The target was a sulfurtransferase of the TusA family from Piscirickettsiaceae.

Target sequence: MPSIKEHNPKEIIDATGLKCPMPVIKLQQAVRKLAEGEIVSIIFTDPGAEKDIKMWSKINRHHVIESLEEQTQALTSYQIFIKVKSTS

Starting nanobody, numbered sequentially like the target: EVQLQESGGGLVQAGGSLRLSCAASGSISDYILMGWYRQAPGKQREVVAVIFSSGITRYVDSVKGRFTISRDNAKNTVYLQMNSLKPEDTAVYYCNVDKSLRGSDGEWGKGTLVTVSS

Nothing was measured experimentally; all structures and binding effects are computational predictions.

The first mutant paired I56->T with Y59->S in the binder's CDR2. I56 had rested against target G17, while Y59 had no steady partner. Introducing them brought a decline in predicted binding, and the starting design remained the template. The complex could not be modelled reliably, and the old contacts offered little explanation.

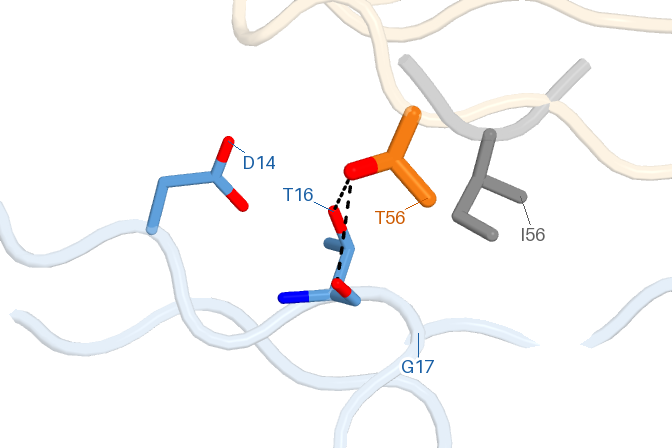
I56->T beside target D14, T16 and G17, with the old side chain gray, the new one orange and target residues blue. Dashes in these pictures mark polar contacts in a single prediction; the text counts only contacts that most of the models share.

In CDR3, L101->G came with R102->K. L101 had lain against target E70 and S77 through Q79, with a backbone hydrogen bond to Q79; R102 had touched target L68 and formed a salt bridge with E66. Following these swaps, the complex showed impaired predicted binding. Its arrangement was uncertain, but lysine preserved the charge, making the lost leucine side chain the likelier cause.

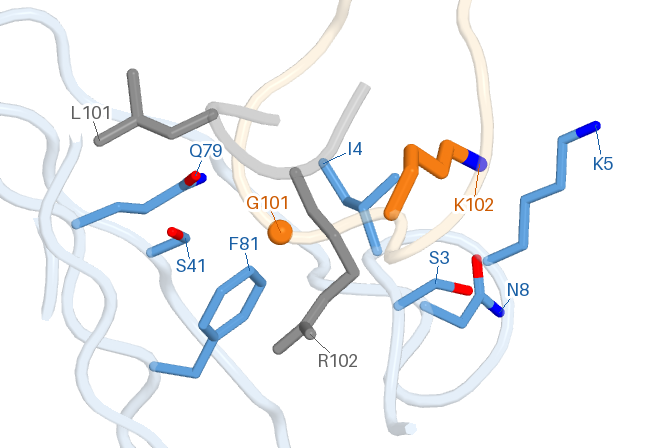
L101->G and R102->K overlaid on the template's pose, near target I4, K5, Q79 and F81.

R58->I and D105->E replaced a CDR2 arginine touching target L75 and a CDR3 aspartate that touched target I4 and hydrogen-bonded to its backbone. Relative to the template, they seemed to disfavor the modelled complex. No dependable pose emerged; glutamate's extra length may have disturbed the hydrogen bond.

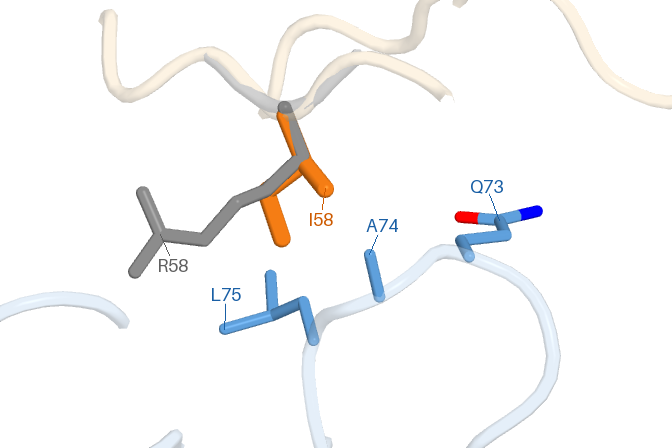
R58->I overlaid on the template's pose, near target Q73, A74 and L75.

L101->V and D105->S shortened the residues facing target S77 through Q79 and target I4, respectively. The prediction was that the binder bound worse. Its position was unresolved, though valine plausibly lacked leucine's reach across the target strand.

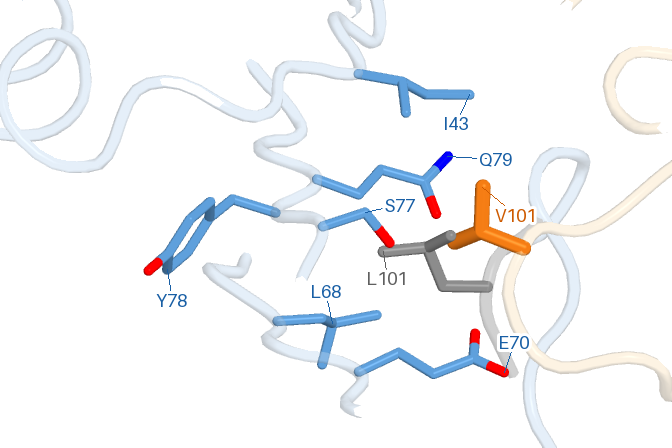
L101->V among target I43, L68, E70 and S77 through Q79.

S54->R in CDR2 came with D98->G in CDR3. S54 had hydrogen-bonded to target D14 and T16; D98 had no regular contact. For this mutant, predicted binding improved greatly, and it became the template. R54 kept the backbone bond to target D14, bonded to the T16 backbone and stretched along D14, A15 and L18. That broader coverage probably helped, although G98, still without a partner, could have changed the loop's shape.

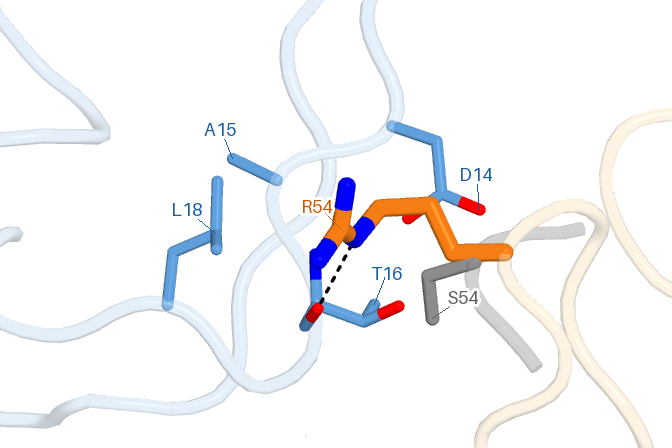
S54->R beside target D14, A15, T16 and L18.

I56->T returned alongside K99->W. I56 had been touching target T16 and G17, while K99 in CDR3 met target I12 and made a backbone hydrogen bond to Q79. The predicted binding outlook was positive, and both were carried forward. T56 hydrogen-bonded to target T16's side chain and backbone, and W99 added target K5 to the lysine's partners. Binder S100 and R102 also engaged target E6, though R54 now sat near the like-charged target K26. Better polar pairing and a broad aromatic surface could each have contributed.

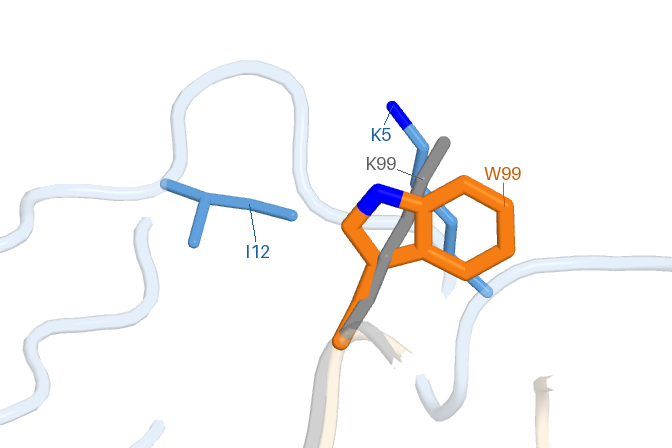
K99->W beside target K5 and I12.

R58->L was combined with Y59->S. R58 had hydrogen-bonded to target T45 and touched L75; Y59 only grazed target A74 and L75. The result was essentially no shift in predicted binding, and the template stayed. L58 retained only target L75, which S59 brushed. The binder moved, its E46 and V47 gaining target Q73 while F52 lost target I43 and W99 lost target K5, so gains may have offset losses.

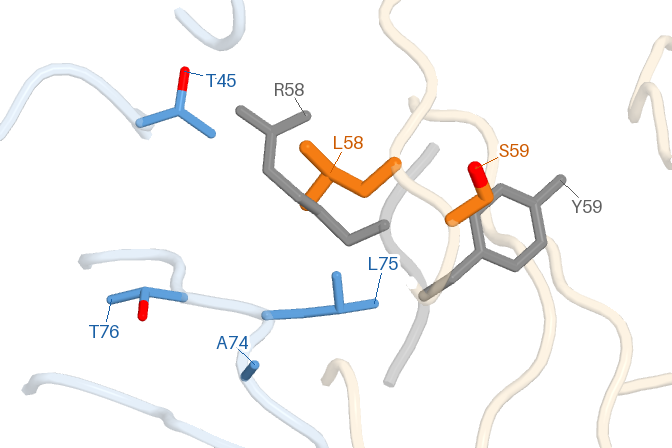
R58->L and Y59->S near target T45, A74, L75 and T76.

R54->S and W99->K restored the starting residues where arginine had covered target D14 through T16 and L18, and tryptophan target K5 and I12. Following these reversions, the complex showed severely impaired predicted binding. The backbone bonds to target D14 and Q79 survived, but the contacts with A15, L18 and K5 went, as did those from binder S100 and R102 to target E6. At least one of the two large side chains evidently mattered.

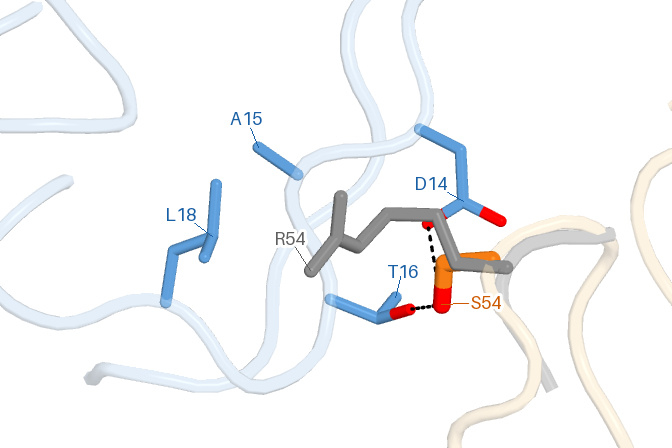
R54->S beside target D14, A15, T16 and L18.

S53->H and S100->G replaced serines hydrogen-bonded to target D14 and E6, respectively. Compared with the template, they appeared to disfavor complex formation in the model. H53 leaned against target D14 but kept only the backbone bond, and G100 merely skimmed target I43 and Q79. Binder S104 and D105 also lost bonds to target E6. Thinner hydrogen bonding around both acidic residues was the likely cost.

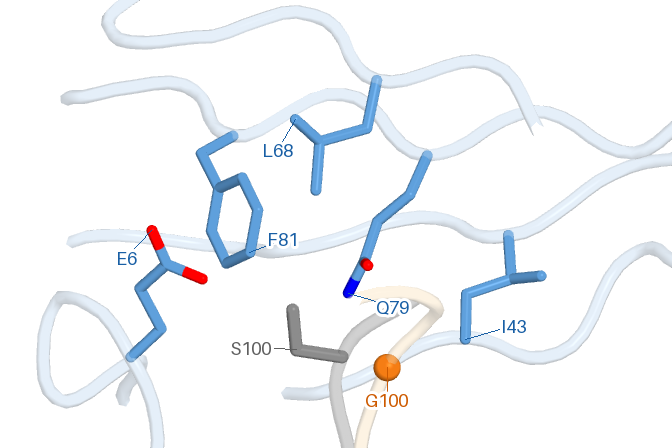
S100->G near target E6, I43, L68, Q79 and F81.

R54->Y and T56->H changed the arginine spanning target D14 to L18 and the threonine bonded to target T16. The binder was predicted to bind far worse. Y54 touched only target D14 and H56 only target G17, with both positions' hydrogen bonds gone. Rigid rings apparently could not follow this loop as the earlier side chains had.

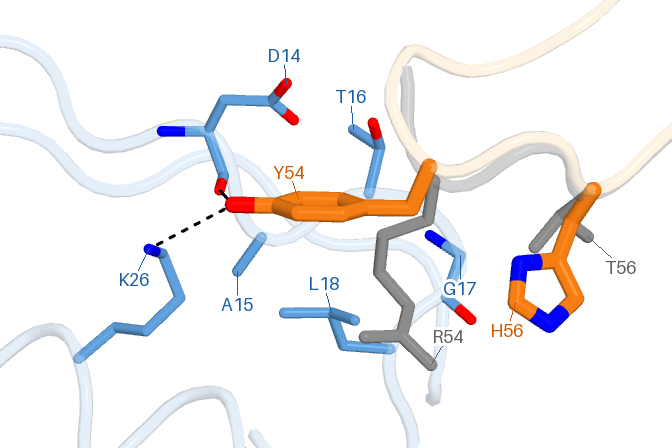
R54->Y and T56->H near target D14 through L18 and K26, with the template overlaid on the new pose.

S53->D came with G106->P in CDR3. S53 had bonded to target D14 through both backbone and side chain, while G106 had no lasting contact. Binding probably deteriorated sharply for this mutant, according to the prediction. No trustworthy complex was obtained. Aspartate could have repelled target D14, and proline could have constrained the loop.

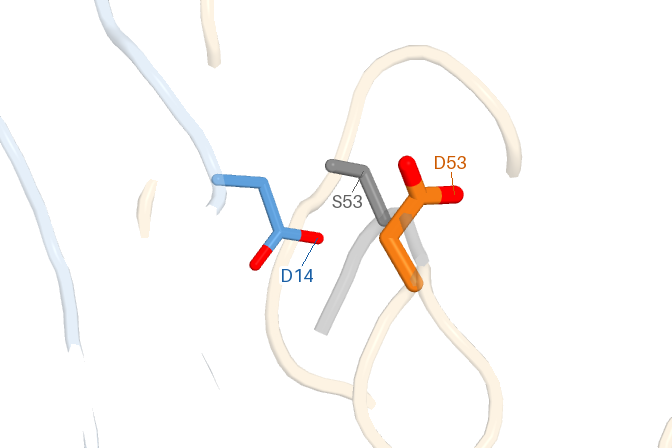
S53->D beside target D14.

F52->N and L101->E altered the CDR2 ring lying against target T16 and I43 and the leucine against target L68 and S77 through Q79. The computed binding outlook was strongly negative. The model settled on no clear placement. Both swaps removed nonpolar surface, and glutamate would have brought negative charge near target E70.

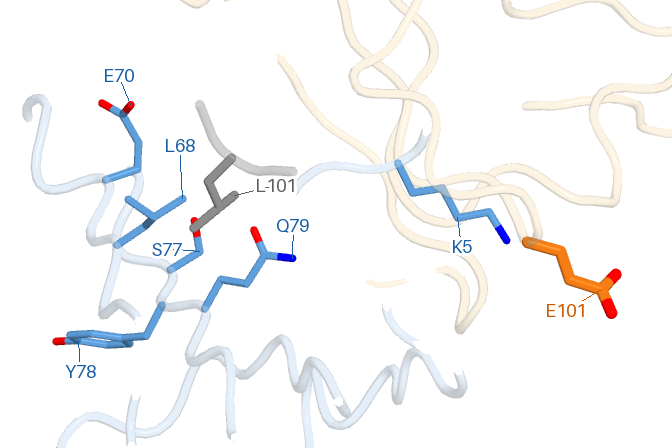
L101->E overlaid on the template's pose, near target L68, E70 and S77 through Q79.

Y59->L and L101->A changed a tyrosine at the fringe of target A74 and L75 and, again, the leucine against target L68 and S77 through Q79. Introducing them gave a steep decline in predicted binding, with the pose left in doubt. Position 101 was the stronger suspect: every replacement there had fared poorly, although none was tested alone.

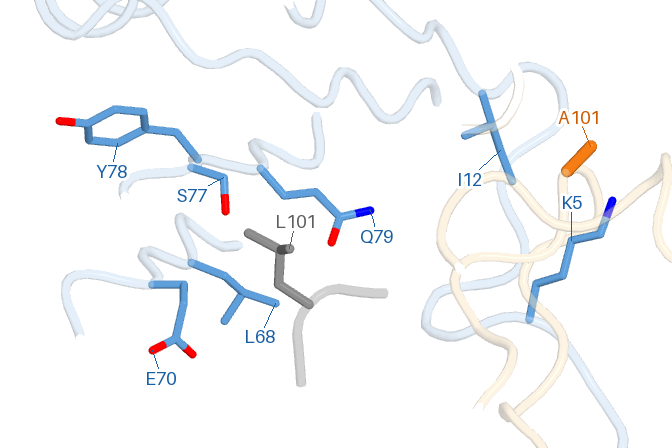
L101->A overlaid on the template's pose, near target L68, E70 and S77 through Q79.

V50->Y in CDR2 was paired with R58->L. V50 had scarcely reached target L75, and R58 had touched L75 and bonded to target T45. Following these swaps, the complex showed improved predicted binding and became the template. Y50 lay against target L75 and hydrogen-bonded to E70. L58 gave up target T45 but kept L75, which binder V60 also reached, while binder S100 lost its bond to target E6. Since R58->L had earlier appeared in a neutral pair, tyrosine was the likelier contributor, though it was never isolated.

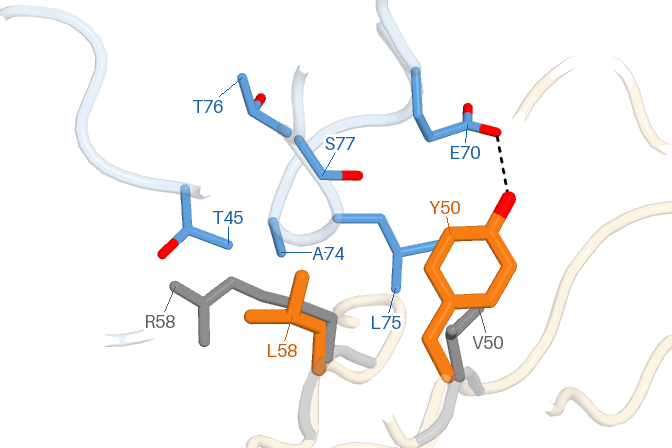
R58->L and V50->Y near target T45, E70, L75 and S77.

S100->T came with D105->I. S100 now only brushed target E6, L68, Q79 and F81, whereas D105 touched target K5 and E6 and bonded to the E6 backbone. Against the template, the pair seemed to strongly disfavor the predicted complex. New contacts could not be assigned with confidence. Like the glutamate and serine tried earlier, isoleucine may have failed to reproduce aspartate's fit.

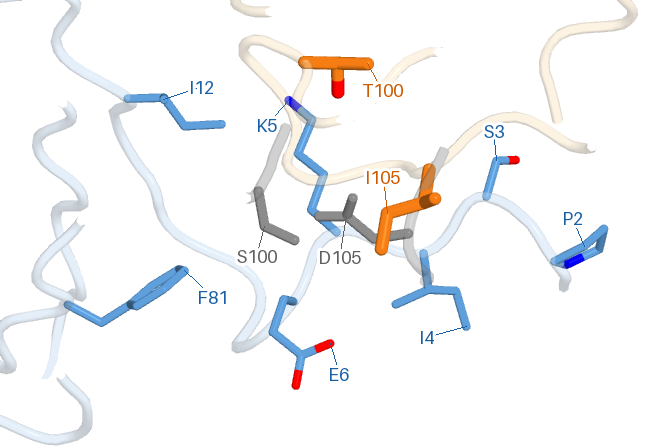
D105->I and S100->T overlaid on the template's pose, near target P2 through E6 and F81.

W99->P and E107->D both fell in CDR3. W99 had covered target S3, K5 and I12 and made the backbone bond to Q79; E107 only grazed target S3. The binder was expected to bind much worse. Its docking was unreliable, plausibly because proline lacked both the broad ring and a backbone NH for hydrogen bonding.

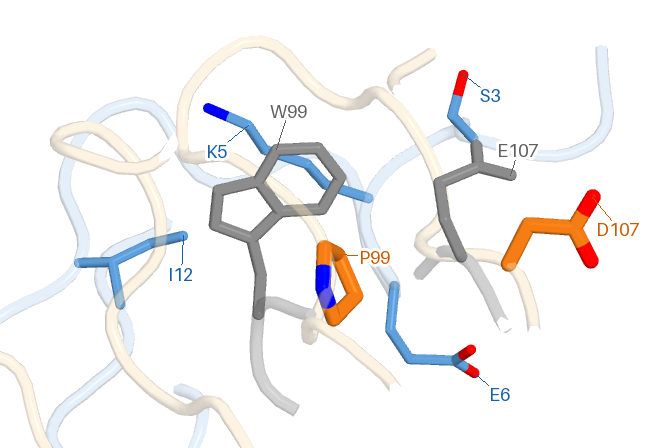
W99->P and E107->D overlaid on the template's pose, near target S3, K5, E6 and I12.

F52->I and R54->F replaced the ring against target T16 and I43 and the arginine along target D14 through T16 and L18. For this mutant, modelled binding deteriorated greatly, and no convincing pose was found. As with tyrosine, a ring at 54 may have substituted poorly for a long, flexible hydrogen-bond donor, but losing F52 could also have hurt.

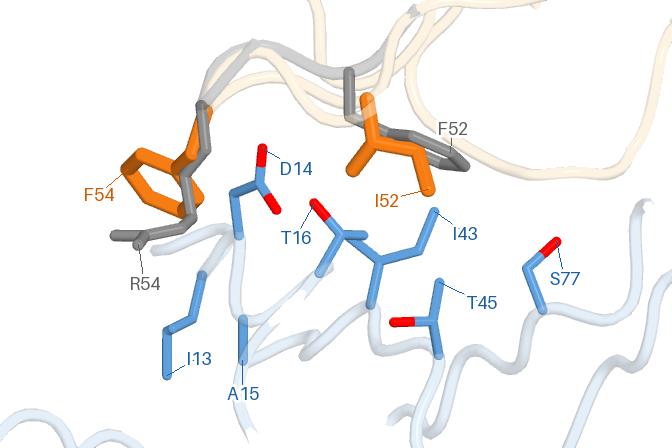
R54->F and F52->I overlaid on the template's pose, near target D14, T16, I43 and T45.

I32->V in CDR1 came with G106->Y. I32 had nestled against target I12, D14 and I43, and G106 had no steady partner. The predicted binding outlook was negative. V32 kept the same neighbors and Y106 found no regular one, but binder D105 lost target K5 and its bond to the E6 backbone. Replacing glycine may have reshaped the loop, or valine may have filled its space less well.

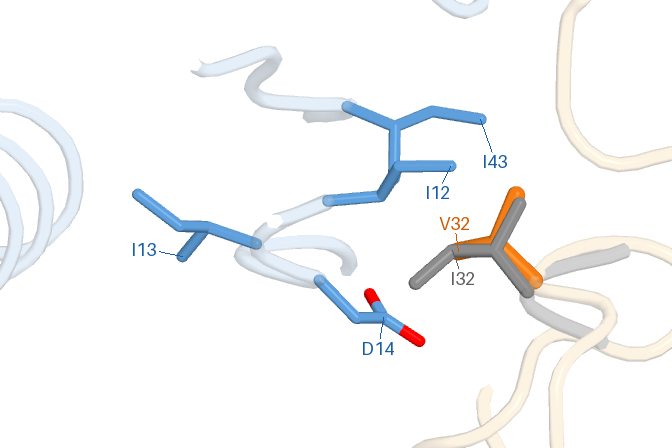
I32->V among target I12, I13, D14 and I43.

The best design carried V50->Y, S54->R, I56->T, R58->L, D98->G and K99->W. Its interface was modelled confidently, and its predicted binding was far better than the start's.

Final sequence: EVQLQESGGGLVQAGGSLRLSCAASGSISDYILMGWYRQAPGKQREVVAYIFSRGTTLYVDSVKGRFTISRDNAKNTVYLQMNSLKPEDTAVYYCNVGWSLRGSDGEWGKGTLVTVSS

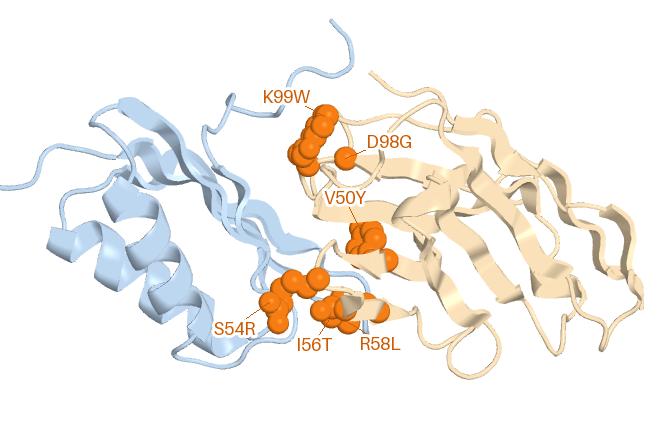
The final complex, with the target pale blue, the binder pale orange and side chains that differ from the start as orange spheres.

The predictions favored a binder gripping the target's D14 to L18 stretch with CDR2: a small hydroxyl at 53 for D14, a long arginine at 54 despite nearby target K26, and threonine at 56 for T16. Binder I32 and F52 supplied nonpolar cover for target I43, while Y50, L58 and V60 gathered around target L75, the tyrosine also bonding to target E70. In CDR3, the favored residues were a broad aromatic at 99 and leucine at 101, both backbone-bonded to target Q79, with R102 pairing with target E6 and E66 and D105 holding the target's N-terminal backbone.

Because swaps always came in pairs, individual assignments remained inferences. The predictions argued against shrinking or charging binder position 101, placing rings at 54 or 56, putting an acid or histidine at 53, introducing proline into CDR3, and replacing F52, D105 or G106.